Revising an antibody against an Actinomycetes zinc-binding protein

The target is a zinc-binding protein from an Actinomycetes bacterium.

Target sequence: MIGVMPCSGACNVGQMSTKAVVESIRRRPGEIGFVCALGLPLQIPGIVKKAHENYTHHIAVNGCSVACATKALQSVGIEPEASLLVTEAICYEKNGDLTDETRLPELVDRVLAEVDAVATRRS

Starting antibody Fv, numbered sequentially along each chain: VH: QVQLQQPGAELVKPGASVKMSCKASGYTSPINLMTWVKQRPGQGLEWIGDIMTRTGTTNYNEKFKSKATLTVDTSSSTAYMQLRSLTSEDSAVYYCARIDYPRDPSEPKEEYWGQGTSVTVSS VL: DIVLTQSPVSLAVSLGQRATISCRASESISDDNKGRFYWYQQKPGQAPKLLIYRISELASGIPARFSGSGSRTDFTLTIHPVEADDVATYYCQQSDEDYTTFGGGTKLEIK

Predicted complex (target, then binder):
């Protein structure tokens, strides 16, 4: 099972990253899990254990170049096999409109493509 | 290889408190936690709680929140559990276990168990 | 909290035969937590030892005669062939973000 961590940031691309991960889980039941964005840097033991024990691979979906999702995984000793940056992945600018879902379907496709790439990379 | 040393036995009076140690030695992963487990004579295992050894962040079984306190001393690689207001129901073997996570999450976790501390509450 | 109910409470199996131990969860184990279902072995006077993680994956150094299976509420540990070294109590365990729960245990003896 692949763990995917979104950025839960206060911007359009941060919110789209969360929505895209949730949609990816719905389209690939049993293949993708949601990694808790707050519990990892807080080092909540049950969440740290789940991140390490439930997933064999990790993907970060960062809203912007601050790369919070990647840094959160790294804070508990997990190096994601892939780190997406939403602004680059869908060629779309960060803004403060939390309801802006422009190009969300494209982002979902990019997340799923990365999931597929990670699943086939280790042969 | 990690080794965990626990005191073998503690004899205590009803109403008192006891604080027991779990000292780690040997090479350790930078991301690890301690878990504590109770086993009454002839009975099964009960999870008490976890503690992140680096930060001291805890998760408790609700049943044990008022009974047990987990702490760590990072300078001595020692975890502690204090049991308060002891009754005969607290007479049990108490295990500590250390869980070490590899940097490659596709590899299994490593678990190391102490031999247990036998607590006897005698009137 | 999820309650894990193991059956049988004890069993006796002849050497070389199959032992089957069941663990039933009071609620369905979600896909998001299925990687946190485990089997442990505890020999008399010893600490527990991890046998199986992620429902069906063998821990390091565990022989292939141990196997795990199941989903949702019904999980099984199978030992085939049973050897004398397998005399122990076996526990299922599951965890989520908030808590960890063990089953009540199943004692295996040689007939």
């Amino acid at each position: 099972m692949i763990g995917v961590m979104p950025c839960s940031g206060a911007c359009n691309v941060g919110q789209m990253s969360t929505k895209a991960v949730v949609e990816s889980i719905r389209r690939r039941p049993g293949e993708i899990g949601f990694v808790c964005a707050l519990g990892l840097p807080l080092q909540i033991p049950g969440i740290v254990k789940k991140a390490h024990e439930n997933y064999t691979h990790h993907i970060a979906v960062n809203g912007c170049s601050v790369a919070c999702a990647t840094k959160a995984l790294q804070s508990v000793g997990i190096e994601p096999e892939a780190s997406l940056l939403v602004t680059e992945a869908i060629c779309y600018e960060k803004n403060g409109d939390l309801t802006d879902e422009t190009r969300l379907p494209e982002l979902v496709d990019r997340v799923l493509a990365e999931v597929d790439a990670v699943a086939t990379r280790r042969s | 290889q990690v080794q965990l040393q626990q005191p073998g036995a503690e004899l205590v009076k009803p109403g008192a408190s006891v604080k027991m140690s779990c000292k780690a030695s040997g090479y350790t992963s930078p991301i690890n936690l301690m878990t504590w487990v109770k086993q009454r004579p002839g009975q099964g295992l009960e999870w008490i709680g976890d503690i992140m050894t680096r930060t001291g962040t805890t998760n408790y079984n609700e049943k044990f929140k008022s009974k047990a306190t987990l702490t760590v001393d990072t300078s001595s690689s020692t975890a502690y559990m204090q049991l308060r207001s002891l009754t005969s129901e607290d007479s049990a073997v108490y295990y500590c276990a250390r869980i070490d996570y590899p940097r490659d999450p596709s590899e299994p976790k490593e678990e190391y168990w102490g031999q247990g501390t036998s607590v006897t509450v005698s009137s | 909290d999820i309650v894990l109910t193991q059956s049988p409470v004890s069993l006796a199996v002849s050497l070389g035969q199959r032992a089957t131990i069941s663990c039933r969860a009071s609620e369905s184990i979600s896909d998001d937590n299925k990687g946190r279902f485990y089997w442990y072995q505890q020999k008399p006077g010893q600490a527990p030892k991890l046998l199986i993680y992620r429902i069906s994956e063998l821990a390091s150094g565990i022989p292939a005669r141990f196997s795990g299976s199941g989903s949702r509420t019904d999980f099984t540990l199978t030992i085939h062939p049973v050897e004398a070294d397998d005399v122990a109590t076996y526990y299922c365990q599951q965890s989520d973000e908030d808590y960890t729960t063990f089953g009540g245990g199943t004692k295996l003896e040689i007939k």

Every structure here is computed, as is every verdict on whether a change helps, hurts or maintains binding; nothing was measured.

Q: What happens with glutamine in place of heavy-chain Leu33 and tyrosine in place of heavy-chain Ile99? The leucine rests against target Lys49, while the isoleucine only grazes target Lys49 and Glu53.

A: Predicted affinity is lower, so the starting design remains the incumbent. The variant cannot be placed reliably on the target. Lost hydrophobic contact or crowding by the tyrosine could be responsible, but there are no trustworthy contacts to check.

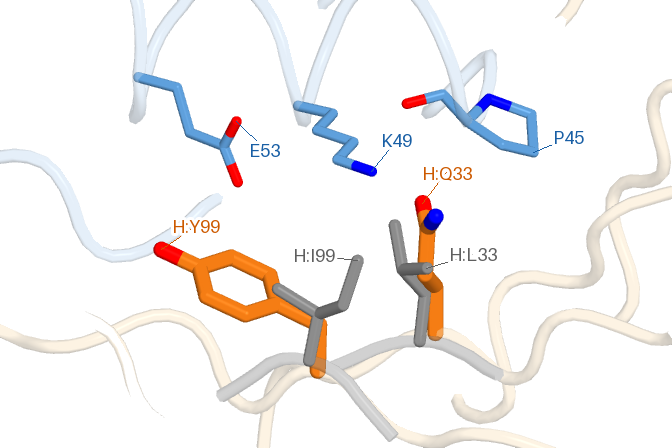
Heavy-chain Gln33 and Tyr99 near target Pro45, Lys49 and Glu53, with old side chains gray, new ones orange and target residues blue. The close-ups each come from a single predicted structure, whose polar contacts are dashed; the text counts only contacts that most of the models share.

Q: How about phenylalanine in place of that same heavy-chain Leu33, with asparagine in place of light-chain Asp32? The aspartate forms a salt bridge with target Lys50 and hydrogen-bonds to target Tyr55, while its backbone bonds to target Lys50 and Asn54.

A: The pair brings a predicted loss and is dropped. Again the modelled binding position is uncertain, so the added bulk and the removed charge are both only suspects.

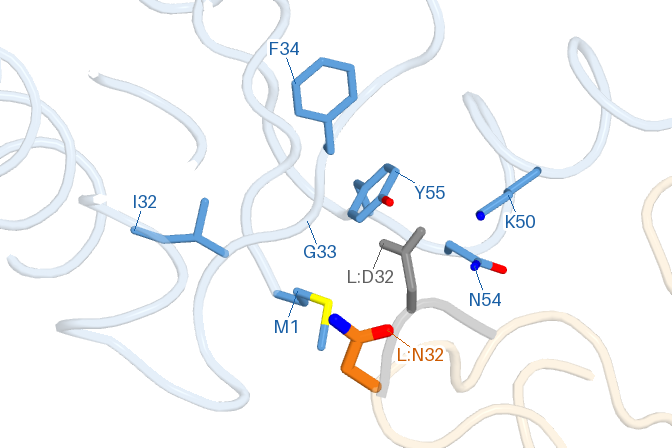
Asparagine in place of light-chain Asp32, with target residues including Lys50, Asn54 and Tyr55.

Q: What follows from isoleucine in place of heavy-chain Asn59 and leucine in place of light-chain Arg36? The asparagine lies against target Pro45. The arginine hydrogen-bonds to the backbone of target Gly46, touches target Lys50 and sits near the like charge of target Lys49.

A: A large predicted gain makes this variant the incumbent. Heavy-chain Ile59 still covers target Pro45, and light-chain Leu36 nestles against target Lys50, Glu53 and Asn54. Relief of charge repulsion and a greasier partner for the proline may both contribute. The improvement comes even though heavy-chain Asp50 loses its salt bridge to target Lys49.

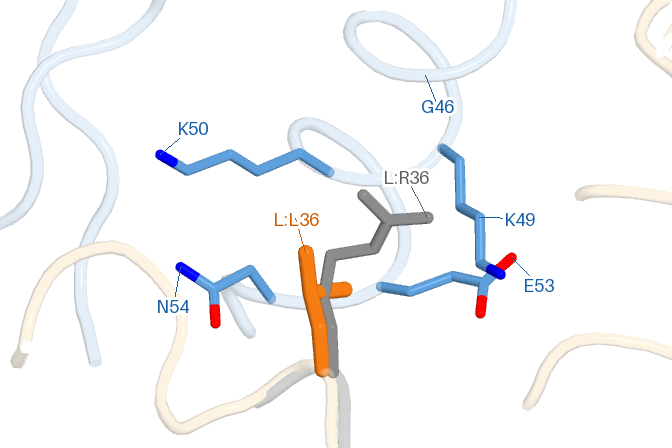
Leucine in place of light-chain Arg36, beside target Gly46, Lys49, Lys50, Glu53 and Asn54.

Q: What does glutamine do in place of light-chain Asp32? In the incumbent, this aspartate contacts the target only through its backbone, which hydrogen-bonds to Lys50 and Asn54.

A: Predicted affinity rises, and the replacement is carried forward. Glutamine preserves those bonds, adds hydrogen bonds to the backbone of target Ile32 and Phe34, and lies against target Gly33. Its longer side chain can both donate and accept hydrogen bonds, which probably suits the backbone of this strand.

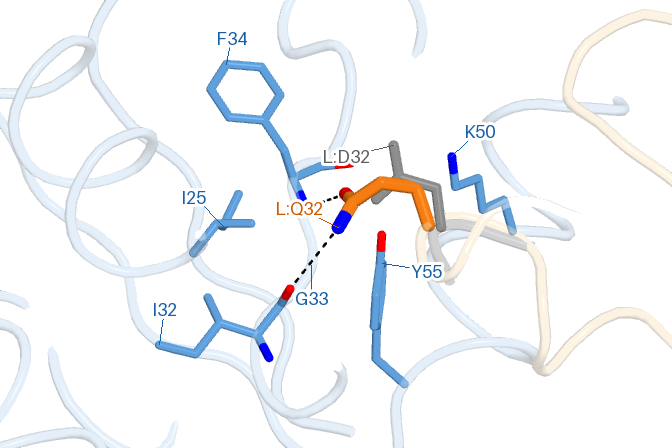
Glutamine in place of light-chain Asp32, with target residues including Ile32, Gly33 and Phe34.

Q: Does it matter if leucine stands in place of heavy-chain Ile31, which touches target Val76?

A: Predicted affinity is about the same, and the incumbent stays. Leucine keeps the contact with target Val76 and also reaches target His52. Either hydrophobic shape seems adequate here.

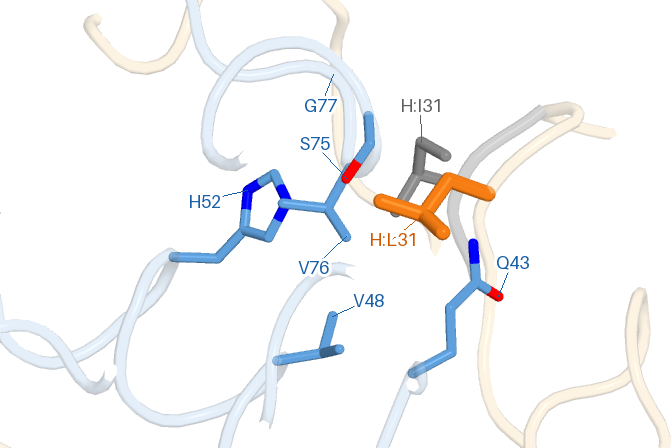
Leucine in place of heavy-chain Ile31, near target His52, Ser75 and Val76.

Q: What about threonine in place of heavy-chain Tyr101, together with asparagine in place of light-chain Gly35? The tyrosine lies against target His52 and Glu53 and hydrogen-bonds to the latter. The glycine's backbone bonds to target Asn54.

A: The prediction shows little change, and neither replacement is kept. Threonine touches only target His52, while asparagine retains the backbone bond and adds further contact with target Asn54. Heavy-chain Ile99 and Pro102 also settle against the target, so new contacts may offset those the tyrosine supplied.

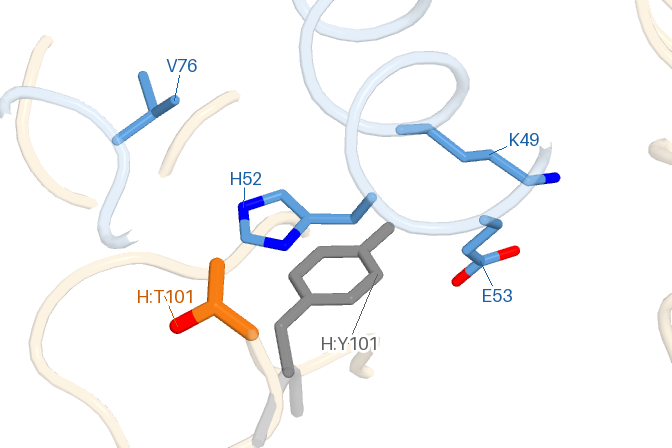
Threonine in place of heavy-chain Tyr101, near target Lys49, His52, Glu53 and Val76.

Q: How does asparagine fare in place of heavy-chain Thr57, which sits against target Gln43, Ile44 and Pro45?

A: Predicted affinity holds roughly level, leaving the incumbent in place. Asparagine exchanges those contacts for a hydrogen bond to the backbone of target Leu42, apparently an even trade.

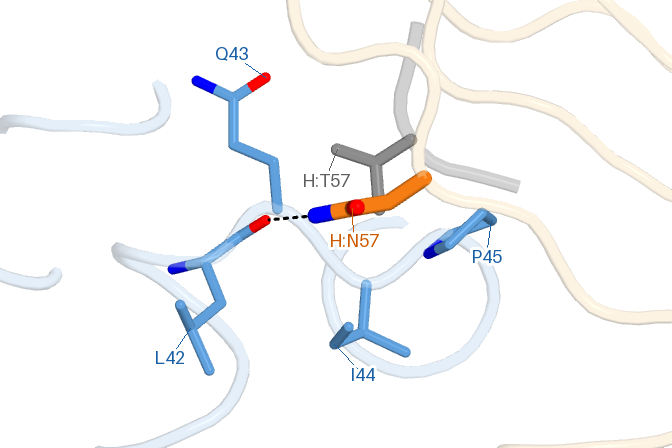
Asparagine in place of heavy-chain Thr57, beside target Leu42, Gln43, Ile44 and Pro45.

Q: What if asparagine goes in place of light-chain Leu36, which leans on target Lys50, Glu53 and Asn54?

A: The result is a large predicted loss, and leucine stays. Asparagine keeps contact only with target Asn54. Because this is the sole replacement, it shows that the position matters. Lysine and glutamate have hydrocarbon stems beneath their charged tips, and leucine probably covers these better than a polar amide of similar size.

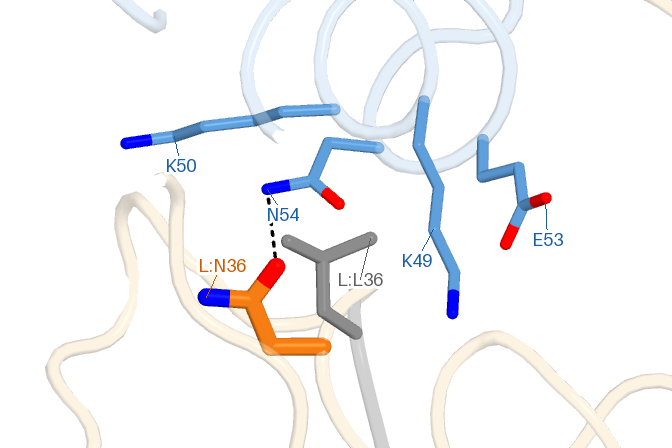
Asparagine in place of light-chain Leu36, facing target Lys49, Lys50, Glu53 and Asn54.

Q: And glutamate in place of light-chain Leu36, with serine in place of heavy-chain Thr55? The leucine spans target Lys50, Glu53 and Asn54, and the threonine touches target Gln43.

A: Predicted affinity is much lower, so both are discarded. Glutamate forms a salt bridge with target Lys50 but gives up the other two neighbors, and light-chain Glu97 loses its own bridge to that lysine. Serine hardly reaches target Gln43. The variant seems to relocate a charge pair while shedding close contact, though the blame cannot be divided.

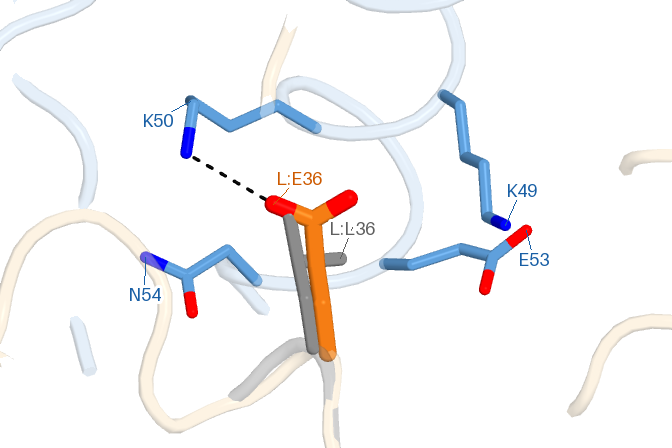
Glutamate in place of light-chain Leu36, with target Lys49, Lys50, Glu53 and Asn54.

Q: What is the effect of alanine in place of heavy-chain Lys109, which touches target Glu53 and forms a salt bridge with it?

A: There is essentially no predicted change, and the incumbent stands. Alanine makes no lasting contact with the target, while light-chain Asp31 gains a hydrogen bond to the backbone of target Gly30. The bridge may be worth little, as is common when water competes for both charges.

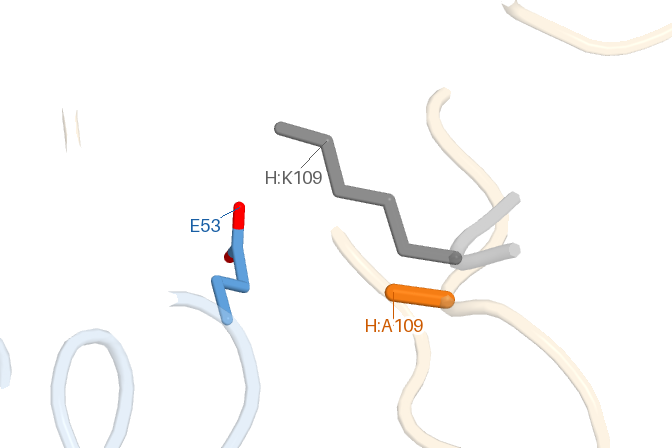
Alanine in place of heavy-chain Lys109, near target Glu53.

Q: What comes of histidine in place of heavy-chain Tyr101 and proline in place of light-chain Gly35? The tyrosine contacts target His52 and hydrogen-bonds to target Glu53, and the glycine's backbone bonds to target Asn54.

A: Predicted affinity falls sharply, and the variant is set aside. Histidine keeps the tyrosine's contacts and adds target Lys49. Proline loses the bond to target Asn54, and nearby light-chain Gln32 lets go of target Ile32 and Phe34. A rigid proline, with no backbone hydrogen to donate, may distort this light-chain loop, although it is not tested alone.

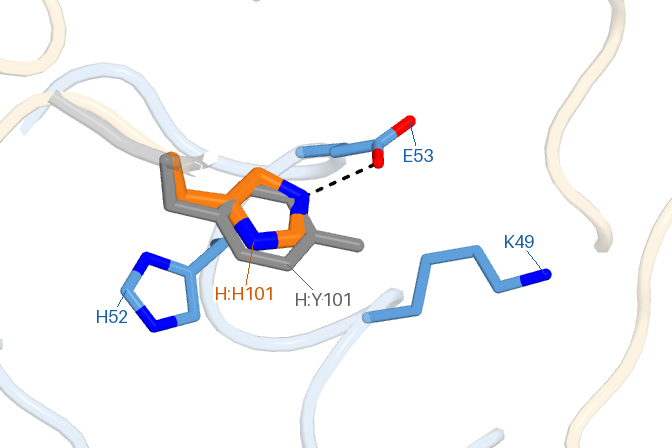
Histidine in place of heavy-chain Tyr101, beside target Lys49, His52 and Glu53.

Q: How does the design respond to aspartate in place of light-chain Asn33 and valine in place of light-chain Leu36? The asparagine hydrogen-bonds to target Lys50, and the leucine covers target Lys50, Glu53 and Asn54.

A: This is a large predicted loss, and the incumbent is retained. Light-chain Asp33 and Asp96 both form salt bridges with target Lys50, but valine only skims the leucine's partners, and light-chain Lys34 releases target Met1 and Gly30. Valine is plausibly too short, though the aspartate may share responsibility.

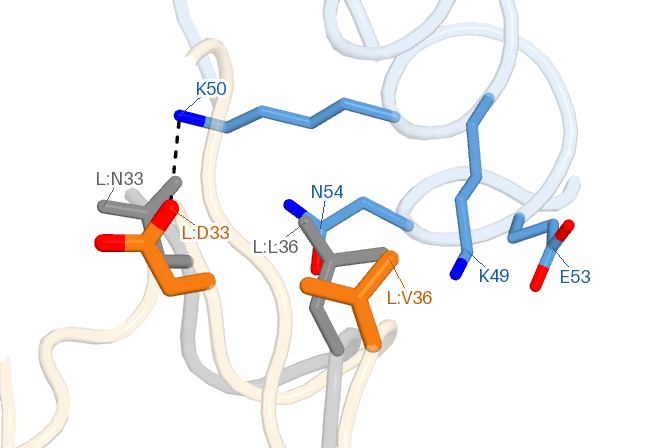
Light-chain Asp33 and Val36, with target Lys49, Lys50, Glu53 and Asn54.

Q: What happens with asparagine in place of heavy-chain Ile99 and glycine in place of light-chain Ser95? The isoleucine just brushes target Glu53, and the serine hydrogen-bonds to target Lys49.

A: Predicted affinity is higher, and both replacements enter the incumbent. Their own contacts do not explain it: asparagine still only brushes target Glu53, and glycine has no stable partner. Elsewhere, heavy-chain Leu33, Tyr101 and Pro102 gain contact with target Pro45, Val48 and Gly77, respectively, while some contact with target Glu53 is lost. The loops may simply settle into a better fit.

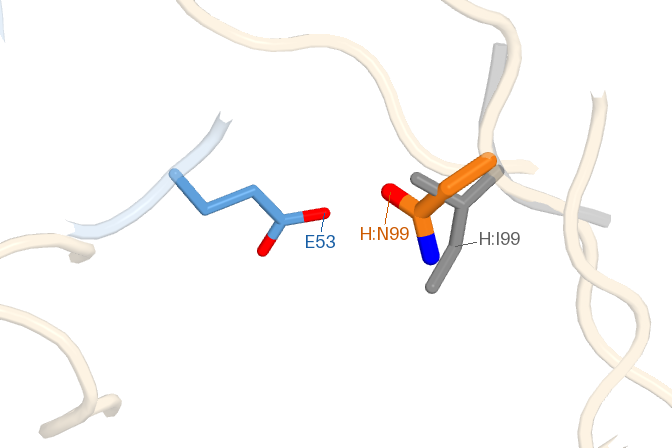
Asparagine in place of heavy-chain Ile99, near target Glu53.

Q: What does threonine do on its own in place of heavy-chain Tyr101? The tyrosine now touches target Val48, His52 and Glu53, with a hydrogen bond to the glutamate.

A: It gives a predicted loss, so tyrosine stays. Threonine reaches only target His52, and heavy-chain Arg54 and Pro102 lose hold of target Ser75 and Gly77. The ring's reach probably matters in this design. The earlier threonine variant may have been cushioned by its second replacement or its different surroundings.

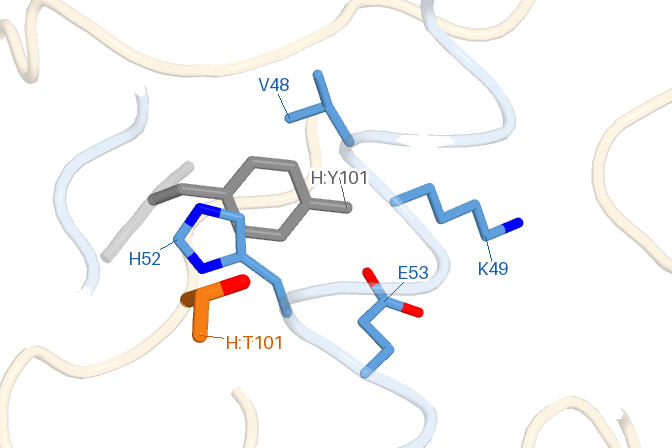
Threonine in place of heavy-chain Tyr101, with target Val48, Lys49, His52 and Glu53.

Q: How about valine in place of heavy-chain Ile59, which rests on target Pro45?

A: Predicted affinity barely moves, and isoleucine is kept. Valine touches the same proline, suggesting that a smaller hydrophobic side chain suffices.

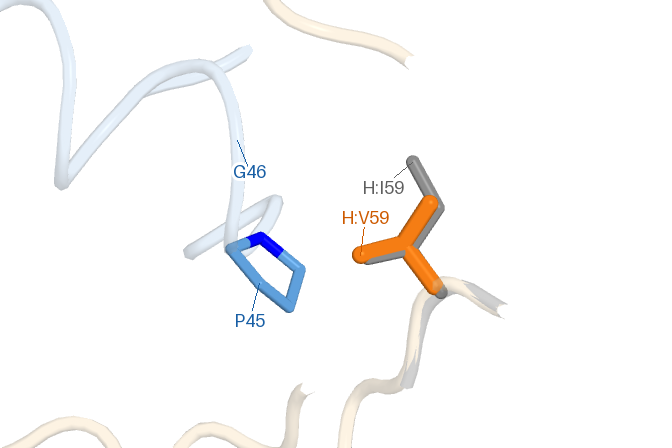
Valine in place of heavy-chain Ile59, beside target Pro45 and Gly46.

The best design overall carries heavy-chain Ile59 and Asn99 with light-chain Gln32, Leu36 and Gly95. Its predicted affinity is much higher than the starting design's, and its interface is modelled with confidence.

Final sequence: VH: QVQLQQPGAELVKPGASVKMSCKASGYTSPINLMTWVKQRPGQGLEWIGDIMTRTGTTIYNEKFKSKATLTVDTSSSTAYMQLRSLTSEDSAVYYCARNDYPRDPSEPKEEYWGQGTSVTVSS VL: DIVLTQSPVSLAVSLGQRATISCRASESISDQNKGLFYWYQQKPGQAPKLLIYRISELASGIPARFSGSGSRTDFTLTIHPVEADDVATYYCQQGDEDYTTFGGGTKLEIK

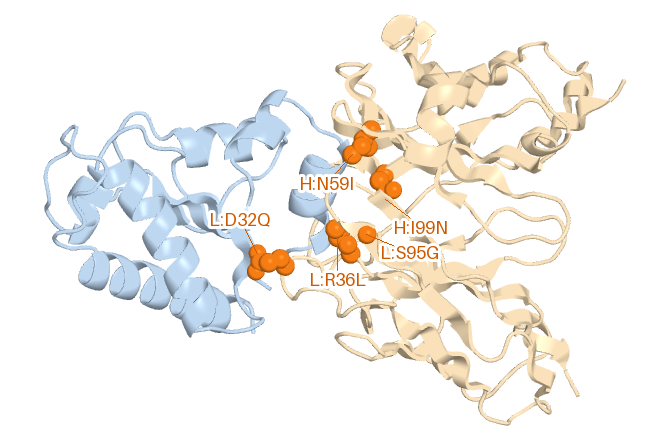
The final complex, with the target pale blue, the antibody pale orange and side chains that differ from the start as orange spheres.

So what does this target want? The predictions favor a close fit along its helical stretch from Pro45 to Asn54. The clearest preferences are leucine at light-chain position 36, against target Lys50 and Asn54, and glutamine at light-chain position 32, bonding to the target strand at Ile32 and Phe34. Tyrosine at heavy-chain position 101 is favored for spanning target Val48, His52 and Glu53. Isoleucine or valine at heavy-chain position 59 suits target Pro45. Heavy-chain Asn99 and light-chain Gly95 are supported only as a pair, while heavy-chain positions 31, 57 and 109 tolerate the replacements tried.

The predictions argue against polar, charged or shorter side chains at light-chain position 36, and against giving up close contact for extra salt bridges to target Lys50. More tentatively, since the evidence comes from paired replacements, they favor keeping heavy-chain Leu33 and avoiding proline at light-chain position 35.